User: How can a binder cover an exposed hydrophobic patch while also satisfying the lysines and arginine around its rim? The target is the peptide maturation system acyl carrier-related protein from Dorea, possibly one domain of it.

Target sequence: MEIEKKLEDIFRYVGIDFGVNEKLRGENLLGIKIGLKARDLLIIYLKIEKMFKIKIPEKAIVNGEFNTYWSILNIIKNEKGIK

Starting minibinder, 94 residues: DNEDDDDDEELVIKVLLKIFIRIEREFRKMMEAKKVGEEEKNEIAEQFEQYAWKRVLRMLKKNPEPDLNNPAEIREMIAEATKEFEKYIKKYIQ

Predicted starting complex, target first:
């Protein structure tokens, strides 16, 4: 709940509102439906690590898990120890 | 102290945006020169963006304290990223 609101604020910073566009939460952020760019993902990455005081595992990045609202939310929850 | 960290984050973001703007400009030029369908262009663009952000992130983690006031170091980061992206594009498109 609090995590979701903070994550939505980070996405609003780069121009996408997942609170309003709930159908897009499973879409690839870099895909044509959402249309974010590599620069947006890096901004989100840095703001997430700062906001939630976590380190996103490089393995998650390499495996392509940093690519949707849902998969990013899972990364945050896992790093904070939330089930 | 924490405010100094926030200023450093914004400076890093500004430098990274300059790198990405240059890289994206070069990618767009290469895509304009290719004769492929719109759906294939979208797929290539998505894969390029995935590669680009991961590559720049890896460069940043490899040098976690870059001298952002050193123009030679910034130019080298941009040159390395551009070279890797050109190689990736040639492999995928050609």
């Amino acid at each position: 709940m609090e995590i979701e609101k903070k994550l939505e604020d980070i996405f609003r910073y780069v121009g996408i509102d997942f609170g309003v566009n709930e159908k897009l939460r499973g879409e690839n952020l870099l895909g044509i439906k959402i249309g974010l760019k590599a620069r947006d993902l890096l901004i989100i990455y840095l703001k997430i690590e700062k906001m939630f005081k976590i380190k996103i595992p490089e393995k998650a990045i390499v495996n392509g898990e940093f690519n949707t609202y849902w998969s990013i939310l899972n990364i945050i929850k896992n790093e904070k120890g939330i089930k | 102290d924490n405010e100094d960290d926030d200023d450093d984050e914004e400076l890093v973001i500004k430098v990274l945006l300059k790198i990405f703007i240059r890289i994206e400009r070069e990618f767009r030029k290469m895509m304009e020169a290719k004769k492929v369908g719109e759906e294939e262009k979208n797929e290539i663009a998505e894969q390029f963006e995935q590669y680009a952000w991961k590559r720049v992130l890896r460069m940043l983690k490899k040098n976690p304290e870059p001298d952002l006031n050193n123009p030679a170091e910034i130019r080298e980061m941009i040159a390395e990223a551009t070279k890797e992206f050109e190689k990736y594009i040639k492999k995928y498109i050609q």

Advisor: All structures and binding effects here are computed predictions, with no laboratory measurement behind them. Initially, the binder's first helix lays Ile13, Leu16, Leu17 and Phe20 across target Ala38, Arg39, Leu42 and Ile43. Its second helix sets Trp53 among target Ala38, Leu41, Leu42, Tyr45, Ile61 and Phe66. Each variant edits the working design, the best binder so far, and only edits that improve on it are kept.

User: What happens with Glu38 to Pro and Thr82 to Arg?

Advisor: This variant comes out behind in the prediction. Neither Glu38, in a loop, nor Thr82, in the third helix, has a steady target partner, so contacts do not explain why the binder loses its reliable placement.

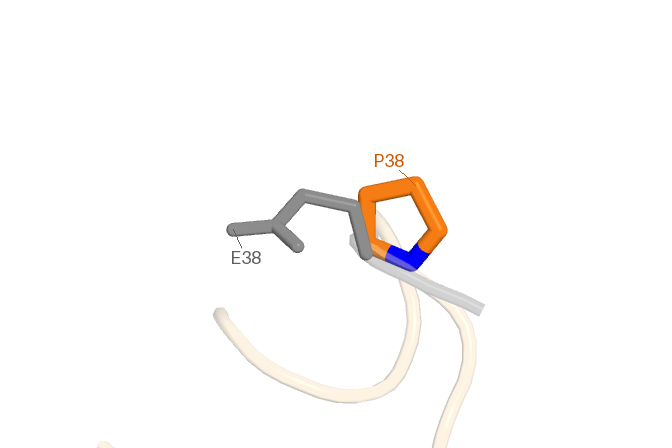
Glu38 to Pro, with no target residue nearby; close-ups show old side chains gray, new ones orange and target residues blue. Dashes in these pictures mark polar contacts in a single prediction; a bond that most other predictions lack is treated as absent in the text.

User: And Lys14 to Glu with Arg58 to Leu?

Advisor: The pair is predicted to be advantageous and enters the working design. On the second helix, Leu58 rests against target Glu58, which the arginine only grazes. Position 14 has no steady contact either way, and neither edit can be credited alone.

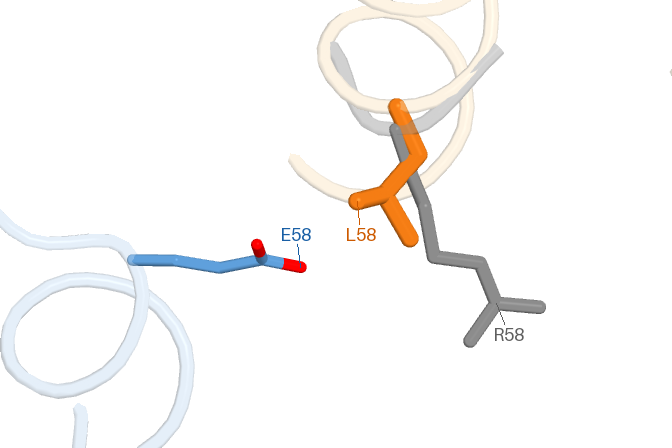
Arg58 to Leu beside target Glu58.

User: What about Glu9 to Arg, Glu49 to Leu, Lys54 to Arg and Leu57 to Met?

Advisor: They are predicted to be severely damaging, leaving no dependable binding arrangement. In the working design, Glu9 pairs with target Lys50, and Glu49 hydrogen-bonds to the backbone of target Ala38. Reversing one charge and removing the other polar group may both contribute.

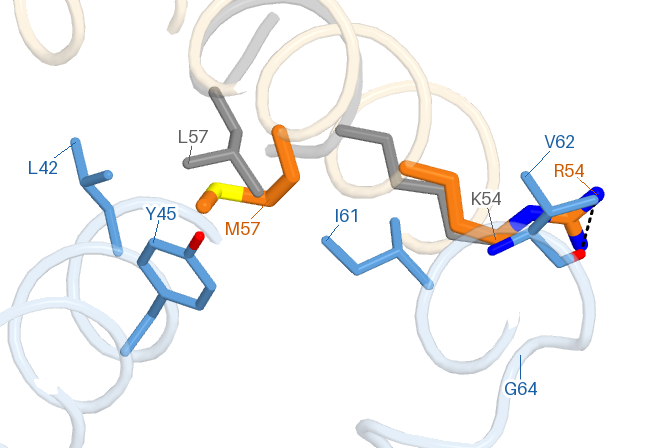
Leu57 to Met and Lys54 to Arg near target Leu42, Tyr45, Ile61 and Val62.

User: Glu10 to Gln, Leu16 to Ile, Glu46 to Gln and Lys54 to Pro?

Advisor: The prediction puts this variant behind. Ile16 adds contact with target Leu46, but position 46 loses its hydrogen bond to target Asn28, and the salt bridges to target Lys50 disappear. Proline may also distort the second helix.

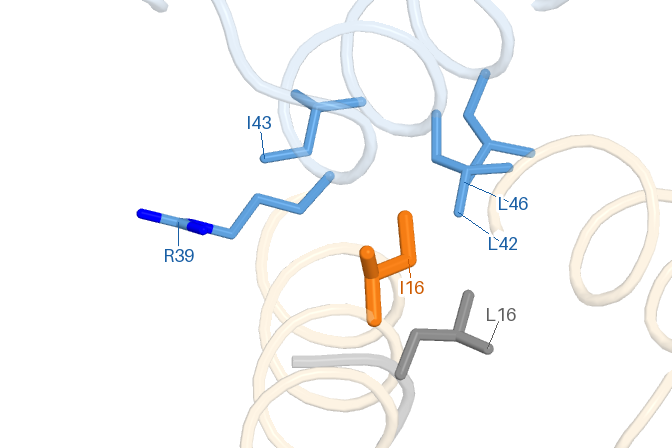
Leu16 to Ile near target Leu42 and Leu46.

User: How do Ile21 to Asp, Trp53 to Phe and Pro64 to Ala fare?

Advisor: They come out behind in the prediction. Phe53 keeps the tryptophan's partners, and Asp21 forms a salt bridge with target Arg39 as binder Glu24 loses its own. These contacts offer no clear reason for the setback.

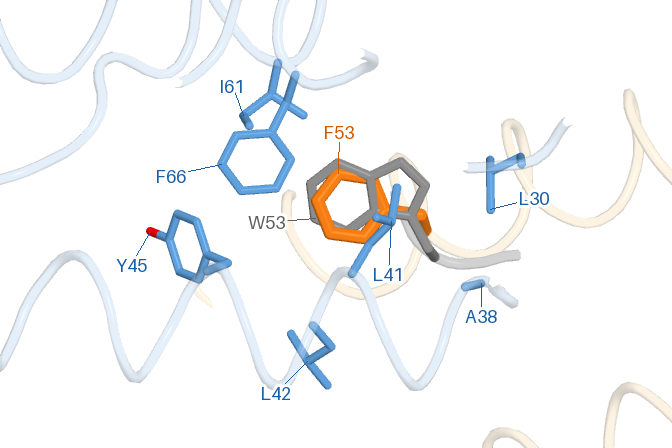
Trp53 to Phe among target Leu41, Leu42, Tyr45, Ile61 and Phe66.

User: Asp6 to Ala, Glu49 to Leu and Gln50 to Phe?

Advisor: This set is predicted to be very damaging, and the binder's placement becomes uncertain. Alanine cannot keep Asp6's salt bridge to target Lys50, nor leucine Glu49's hydrogen bond to target Ala38. Phenylalanine might also crowd target Leu30, where Gln50 rests.

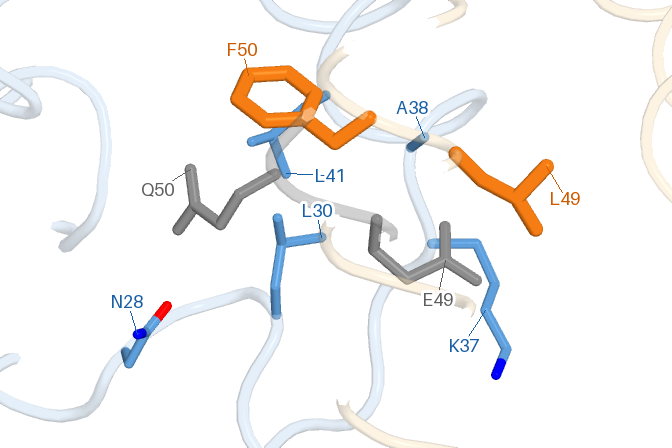
Gln50 to Phe and Glu49 to Leu, overlaid on the earlier pose, near target Leu30, Lys37 and Ala38.

User: What of Glu10 to Asp, Leu17 to Ala and Glu49 to Arg?

Advisor: The variant falls far behind in the prediction, with no trustworthy docking. Position 49 lies against target Lys37, so arginine there could bring repulsion as well as bulk. Its effect cannot be separated from shortening Glu10, or Leu17 beside target Arg39.

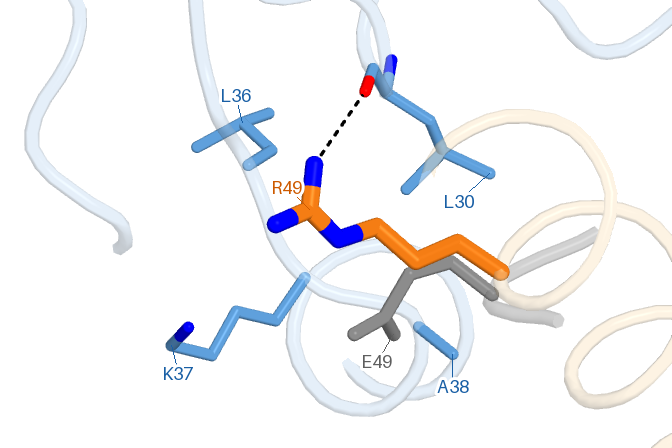
Glu49 to Arg near target Leu30, Lys37 and Ala38.

User: Asp5 to Tyr, Asp6 to Thr and Asn42 to Ser?

Advisor: These edits are predicted to be damaging. Tyr5 gains packing and a backbone hydrogen bond with target Lys50, but Thr6 only brushes that lysine. The new contacts may not repay Asp6's lost salt bridge.

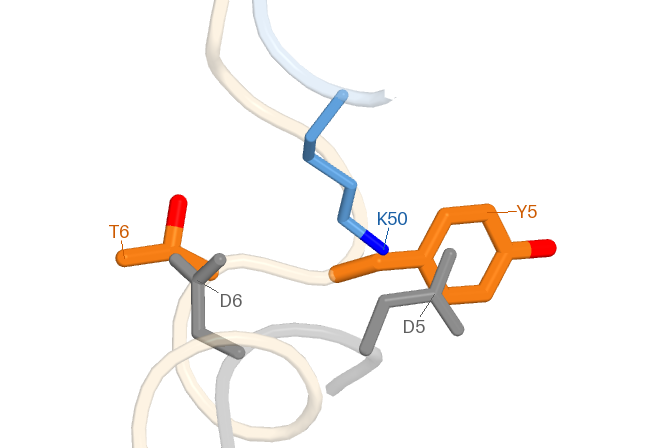
Asp5 to Tyr and Asp6 to Thr beside target Lys50.

User: And Phe20 to Met with Leu57 to Val?

Advisor: The pair is predicted to be tolerated, coming out about level, so the working design stays. Met20 covers the same target residues as phenylalanine: Ala38, Arg39 and Leu42. The shorter Val57 keeps target Tyr45 and Ile61 but no longer reaches Leu42.

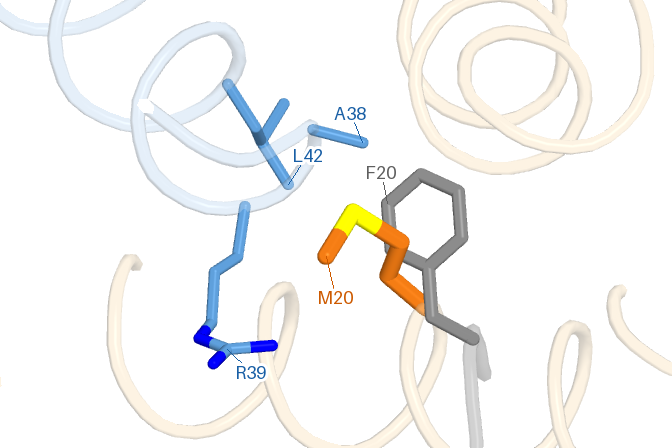
Phe20 to Met, with the old binder overlaid on the new pose, near target Ala38, Arg39 and Leu42.

User: What about Leu17 to Ala, Phe20 to Met, Trp53 to Phe and Leu57 to Val?

Advisor: Together they come out ahead in the prediction, and all are kept. Met20 and Phe53 preserve their predecessors' contacts. Ala17 lets go of target Arg39, while binder Ile21 meets it and Leu58 reaches target Val62. Smaller side chains may collectively let the helices settle better.

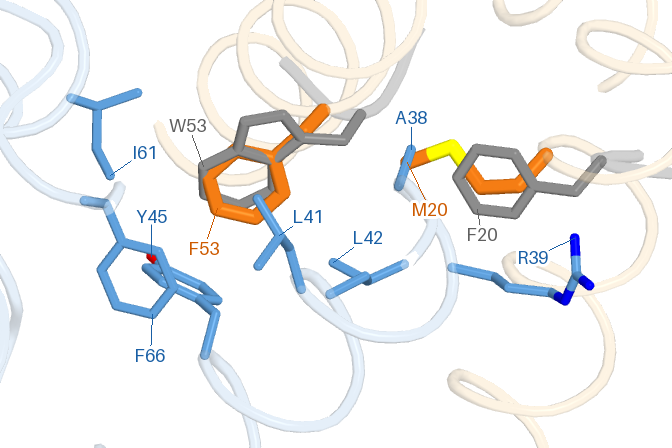
Trp53 to Phe and Phe20 to Met against target Ala38, Arg39, Leu42, Tyr45 and Phe66.

User: Ile13 to Arg, Leu16 to Lys and Asn42 to Thr?

Advisor: That combination is predicted to be damaging. Ile13 sits against target Ile43 and Leu46, whereas Arg13 finds no stable partner. Losing this hydrophobic cover probably outweighs Lys16's new contact with target Arg39.

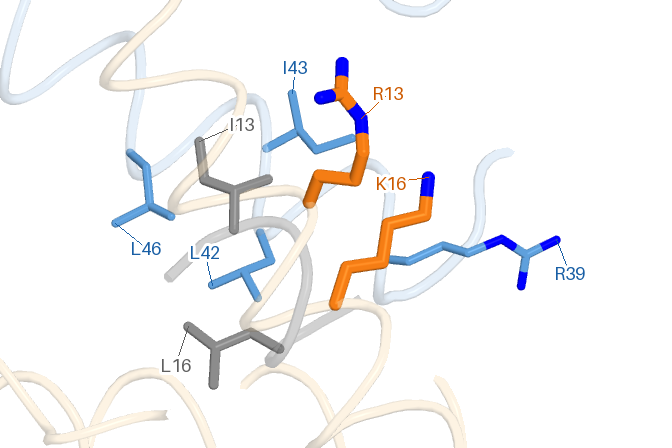
Ile13 to Arg and Leu16 to Lys near target Arg39, Leu42, Ile43 and Leu46.

User: How about Ile21 to Asp, Met30 to Ile and Asn42 to Gln?

Advisor: This variant comes out ahead in the prediction and becomes the working design. Asp21 retains contact with target Arg39 and takes over the salt bridge from binder Glu24, while the other edited positions make no steady contact. The charge pairing may help, but Asp21 also appears in an earlier losing variant, so context seems to matter.

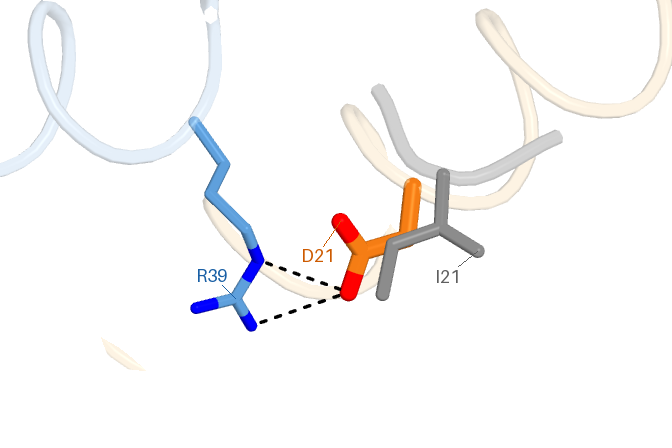
Ile21 to Asp beside target Arg39.

User: Leu16 to Glu, Ala17 to Val and Lys54 to Ser?

Advisor: They are predicted to be strongly damaging. Val17 adds contact with target Arg39, but Ser54 gives up most of lysine's packing against target Ile61. Glu16 also puts a charge near target Leu42 and Leu46, plausibly at a cost in lost hydration.

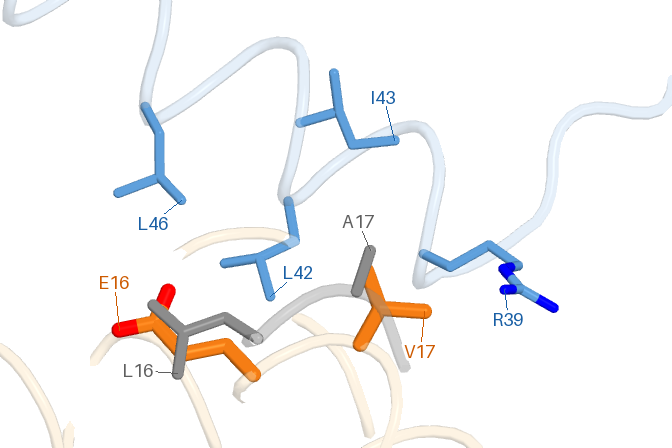
Ala17 to Val and Leu16 to Glu near target Arg39, Leu42, Ile43 and Leu46.

User: Phe53 to Ile, Val57 to Ile, Leu58 to Val and Lys61 to His?

Advisor: The prediction places this variant far behind, without a reliable complex. It replaces both the ring in the target's hydrophobic center and the lysine that hydrogen-bonds to target Tyr45 and the Ile56 backbone. Either loss could matter, and extra beta-branched residues may weaken the helix.

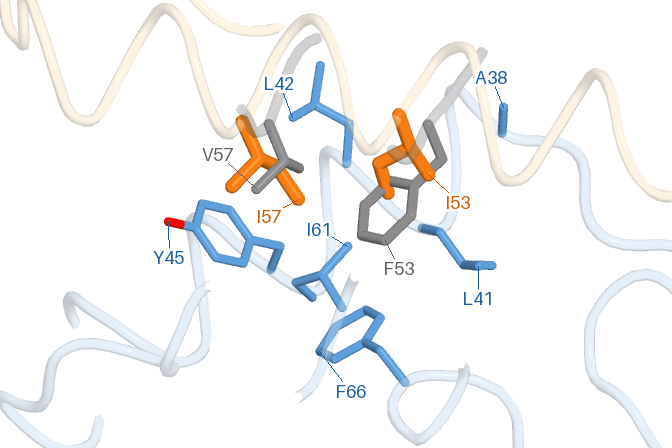
Phe53 to Ile and Val57 to Ile among target Leu41, Leu42, Tyr45, Ile61 and Phe66.

User: What do Val12 to Ala, Lys18 to Gln and Gln50 to Met do?

Advisor: They are predicted to be advantageous and are carried forward. Met50 lies against target Leu30 as glutamine does, perhaps as a better nonpolar match, and binder Lys54 gains a hydrogen bond to the backbone of target Val62. Positions 12 and 18 have little or no contact but may share the credit.

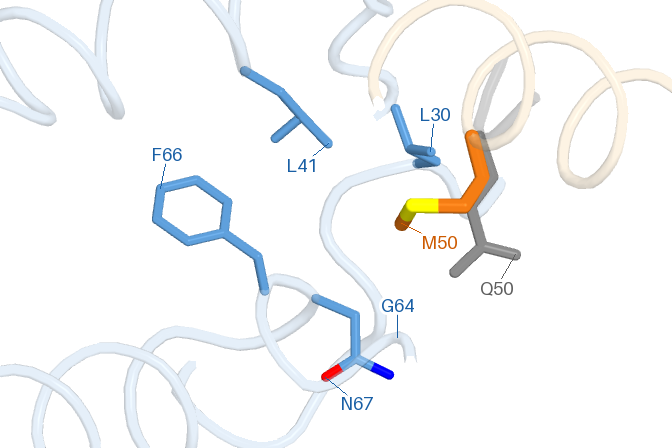
Gln50 to Met near target Leu30, Leu41 and Asn67.

User: Glu10 to Lys, Ala17 to Met and Tyr51 to Glu?

Advisor: This set comes out behind in the prediction. In the working design, Glu10 hydrogen-bonds to target Tyr13 and pairs with target Lys47. Lysine does neither, a likely cost. Met17 reaches only alanine's existing partners, target Arg39 and Ile43.

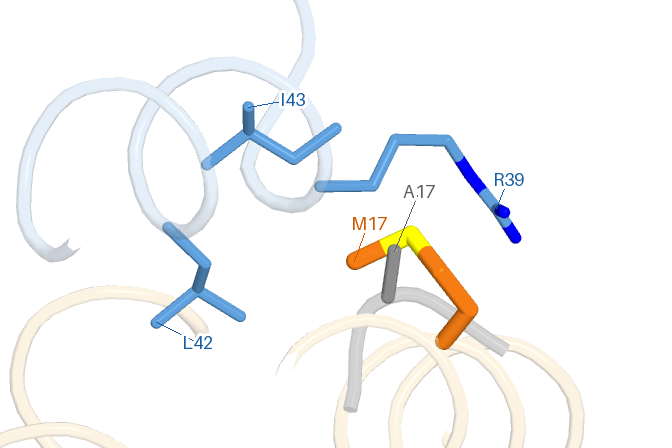
Ala17 to Met near target Arg39, Leu42 and Ile43.

User: And Asp1 to Gly, Glu39 to Gly and Glu49 to Ser?

Advisor: These come out ahead in the prediction and join the working design. Ser49 gives up glutamate's hydrogen bond and only skims target Leu30 and Ala38, yet binder Glu24, Gln42 and Met50 gain contact with target Ala38, Ile32 and Leu41, respectively. Since the variants with leucine or arginine here fare badly, small size may help, although the loop glycines could also contribute.

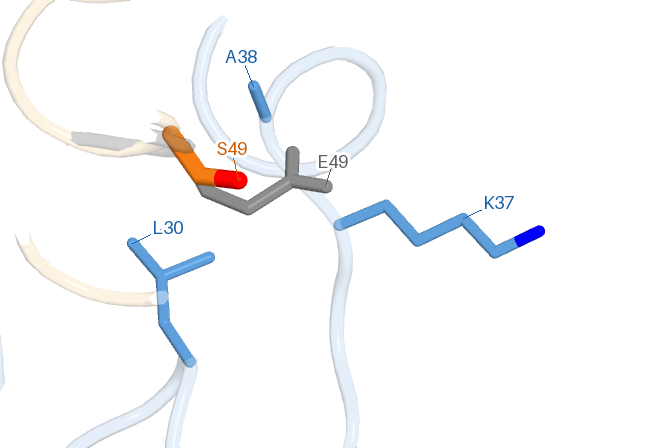
Glu49 to Ser beside target Leu30, Lys37 and Ala38.

User: Glu10 to Lys, Glu26 to Lys and Glu32 to Lys?

Advisor: The reversals are predicted to be damaging. Only Glu10 has steady target partners, Tyr13 and Lys47, and again both are lost. Added positive charge may also suit this basic rim poorly.

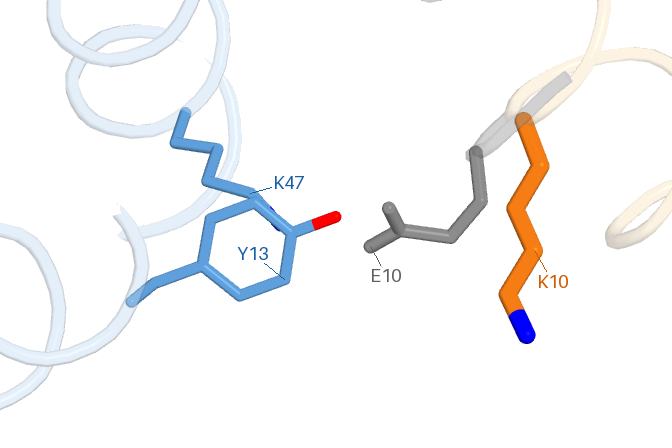
Glu10 to Lys near target Tyr13 and Lys47.

User: What about Lys29 to Ala, Ala52 to Leu and Pro71 to Leu?

Advisor: The variant lands behind in the prediction. Leu52 newly reaches target Ala38, but binder Glu9 loses target Lys50, and Glu10 its hydrogen bond to target Tyr13. The added bulk may shift the binder away from those partners.

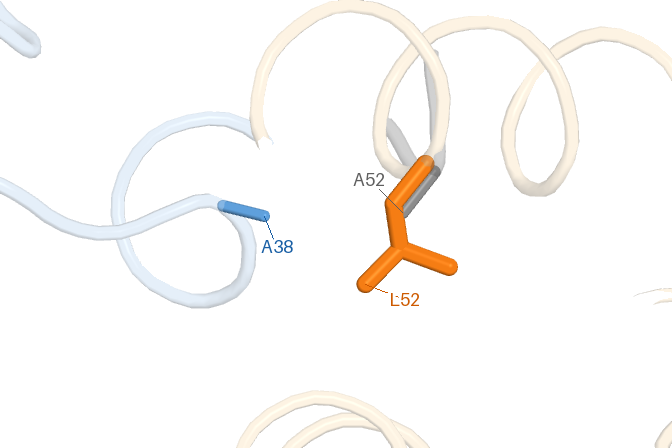
Ala52 to Leu beside target Ala38.

User: Which design is best overall?

Advisor: It is the working design completed by Asp1 to Gly, Glu39 to Gly and Glu49 to Ser. It comes out far ahead of the start in the prediction, with a confidently modelled interface.

Final sequence: GNEDDDDDEELAIEVLAQIMDRIEREFRKIMEAKKVGEGEKQEIAEQFSMYAFKRVVLMLKKNPEPDLNNPAEIREMIAEATKEFEKYIKKYIQ

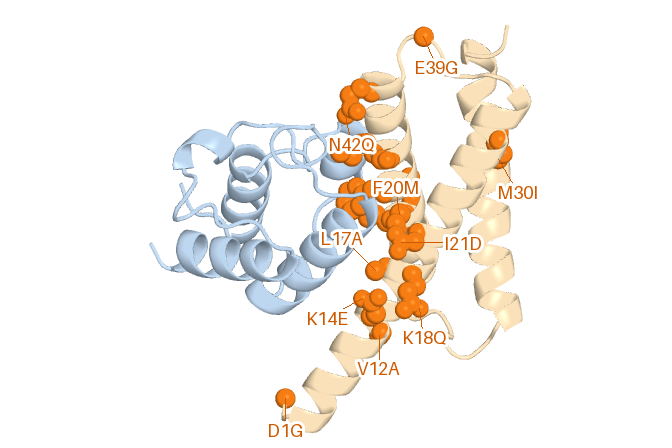
The final complex, with the target pale blue, the binder pale orange and side chains differing from the start as orange spheres.

User: What does this target want from a binder?

Advisor: The predictions favor two helices with a hydrophobic center. An aromatic ring at binder position 53 meets target Leu41, Leu42, Tyr45, Ile61 and Phe66, and phenylalanine suffices. Around it belong small or medium nonpolar side chains: Ile13, Ala17, Met20, Met50, Val57 and Leu58.

At the rim, they favor acids along the first helix: Asp6 and Glu9 for target Lys50, Glu10 for target Tyr13 and Lys47, and Glu14 and Asp21 for target Arg39. On the second helix, Lys54 and Lys61 offer long side chains that hydrogen-bond to the target's backbone, and serine fits at 49.

Because the edits come in groups, the cautions are inferences. The predictions disfavor charges at binder positions 13 and 16, removing the acids at 6, 9 and 10, leucine or arginine at 49, extra bulk at 52, losing the ring at 53, and proline or serine at 54.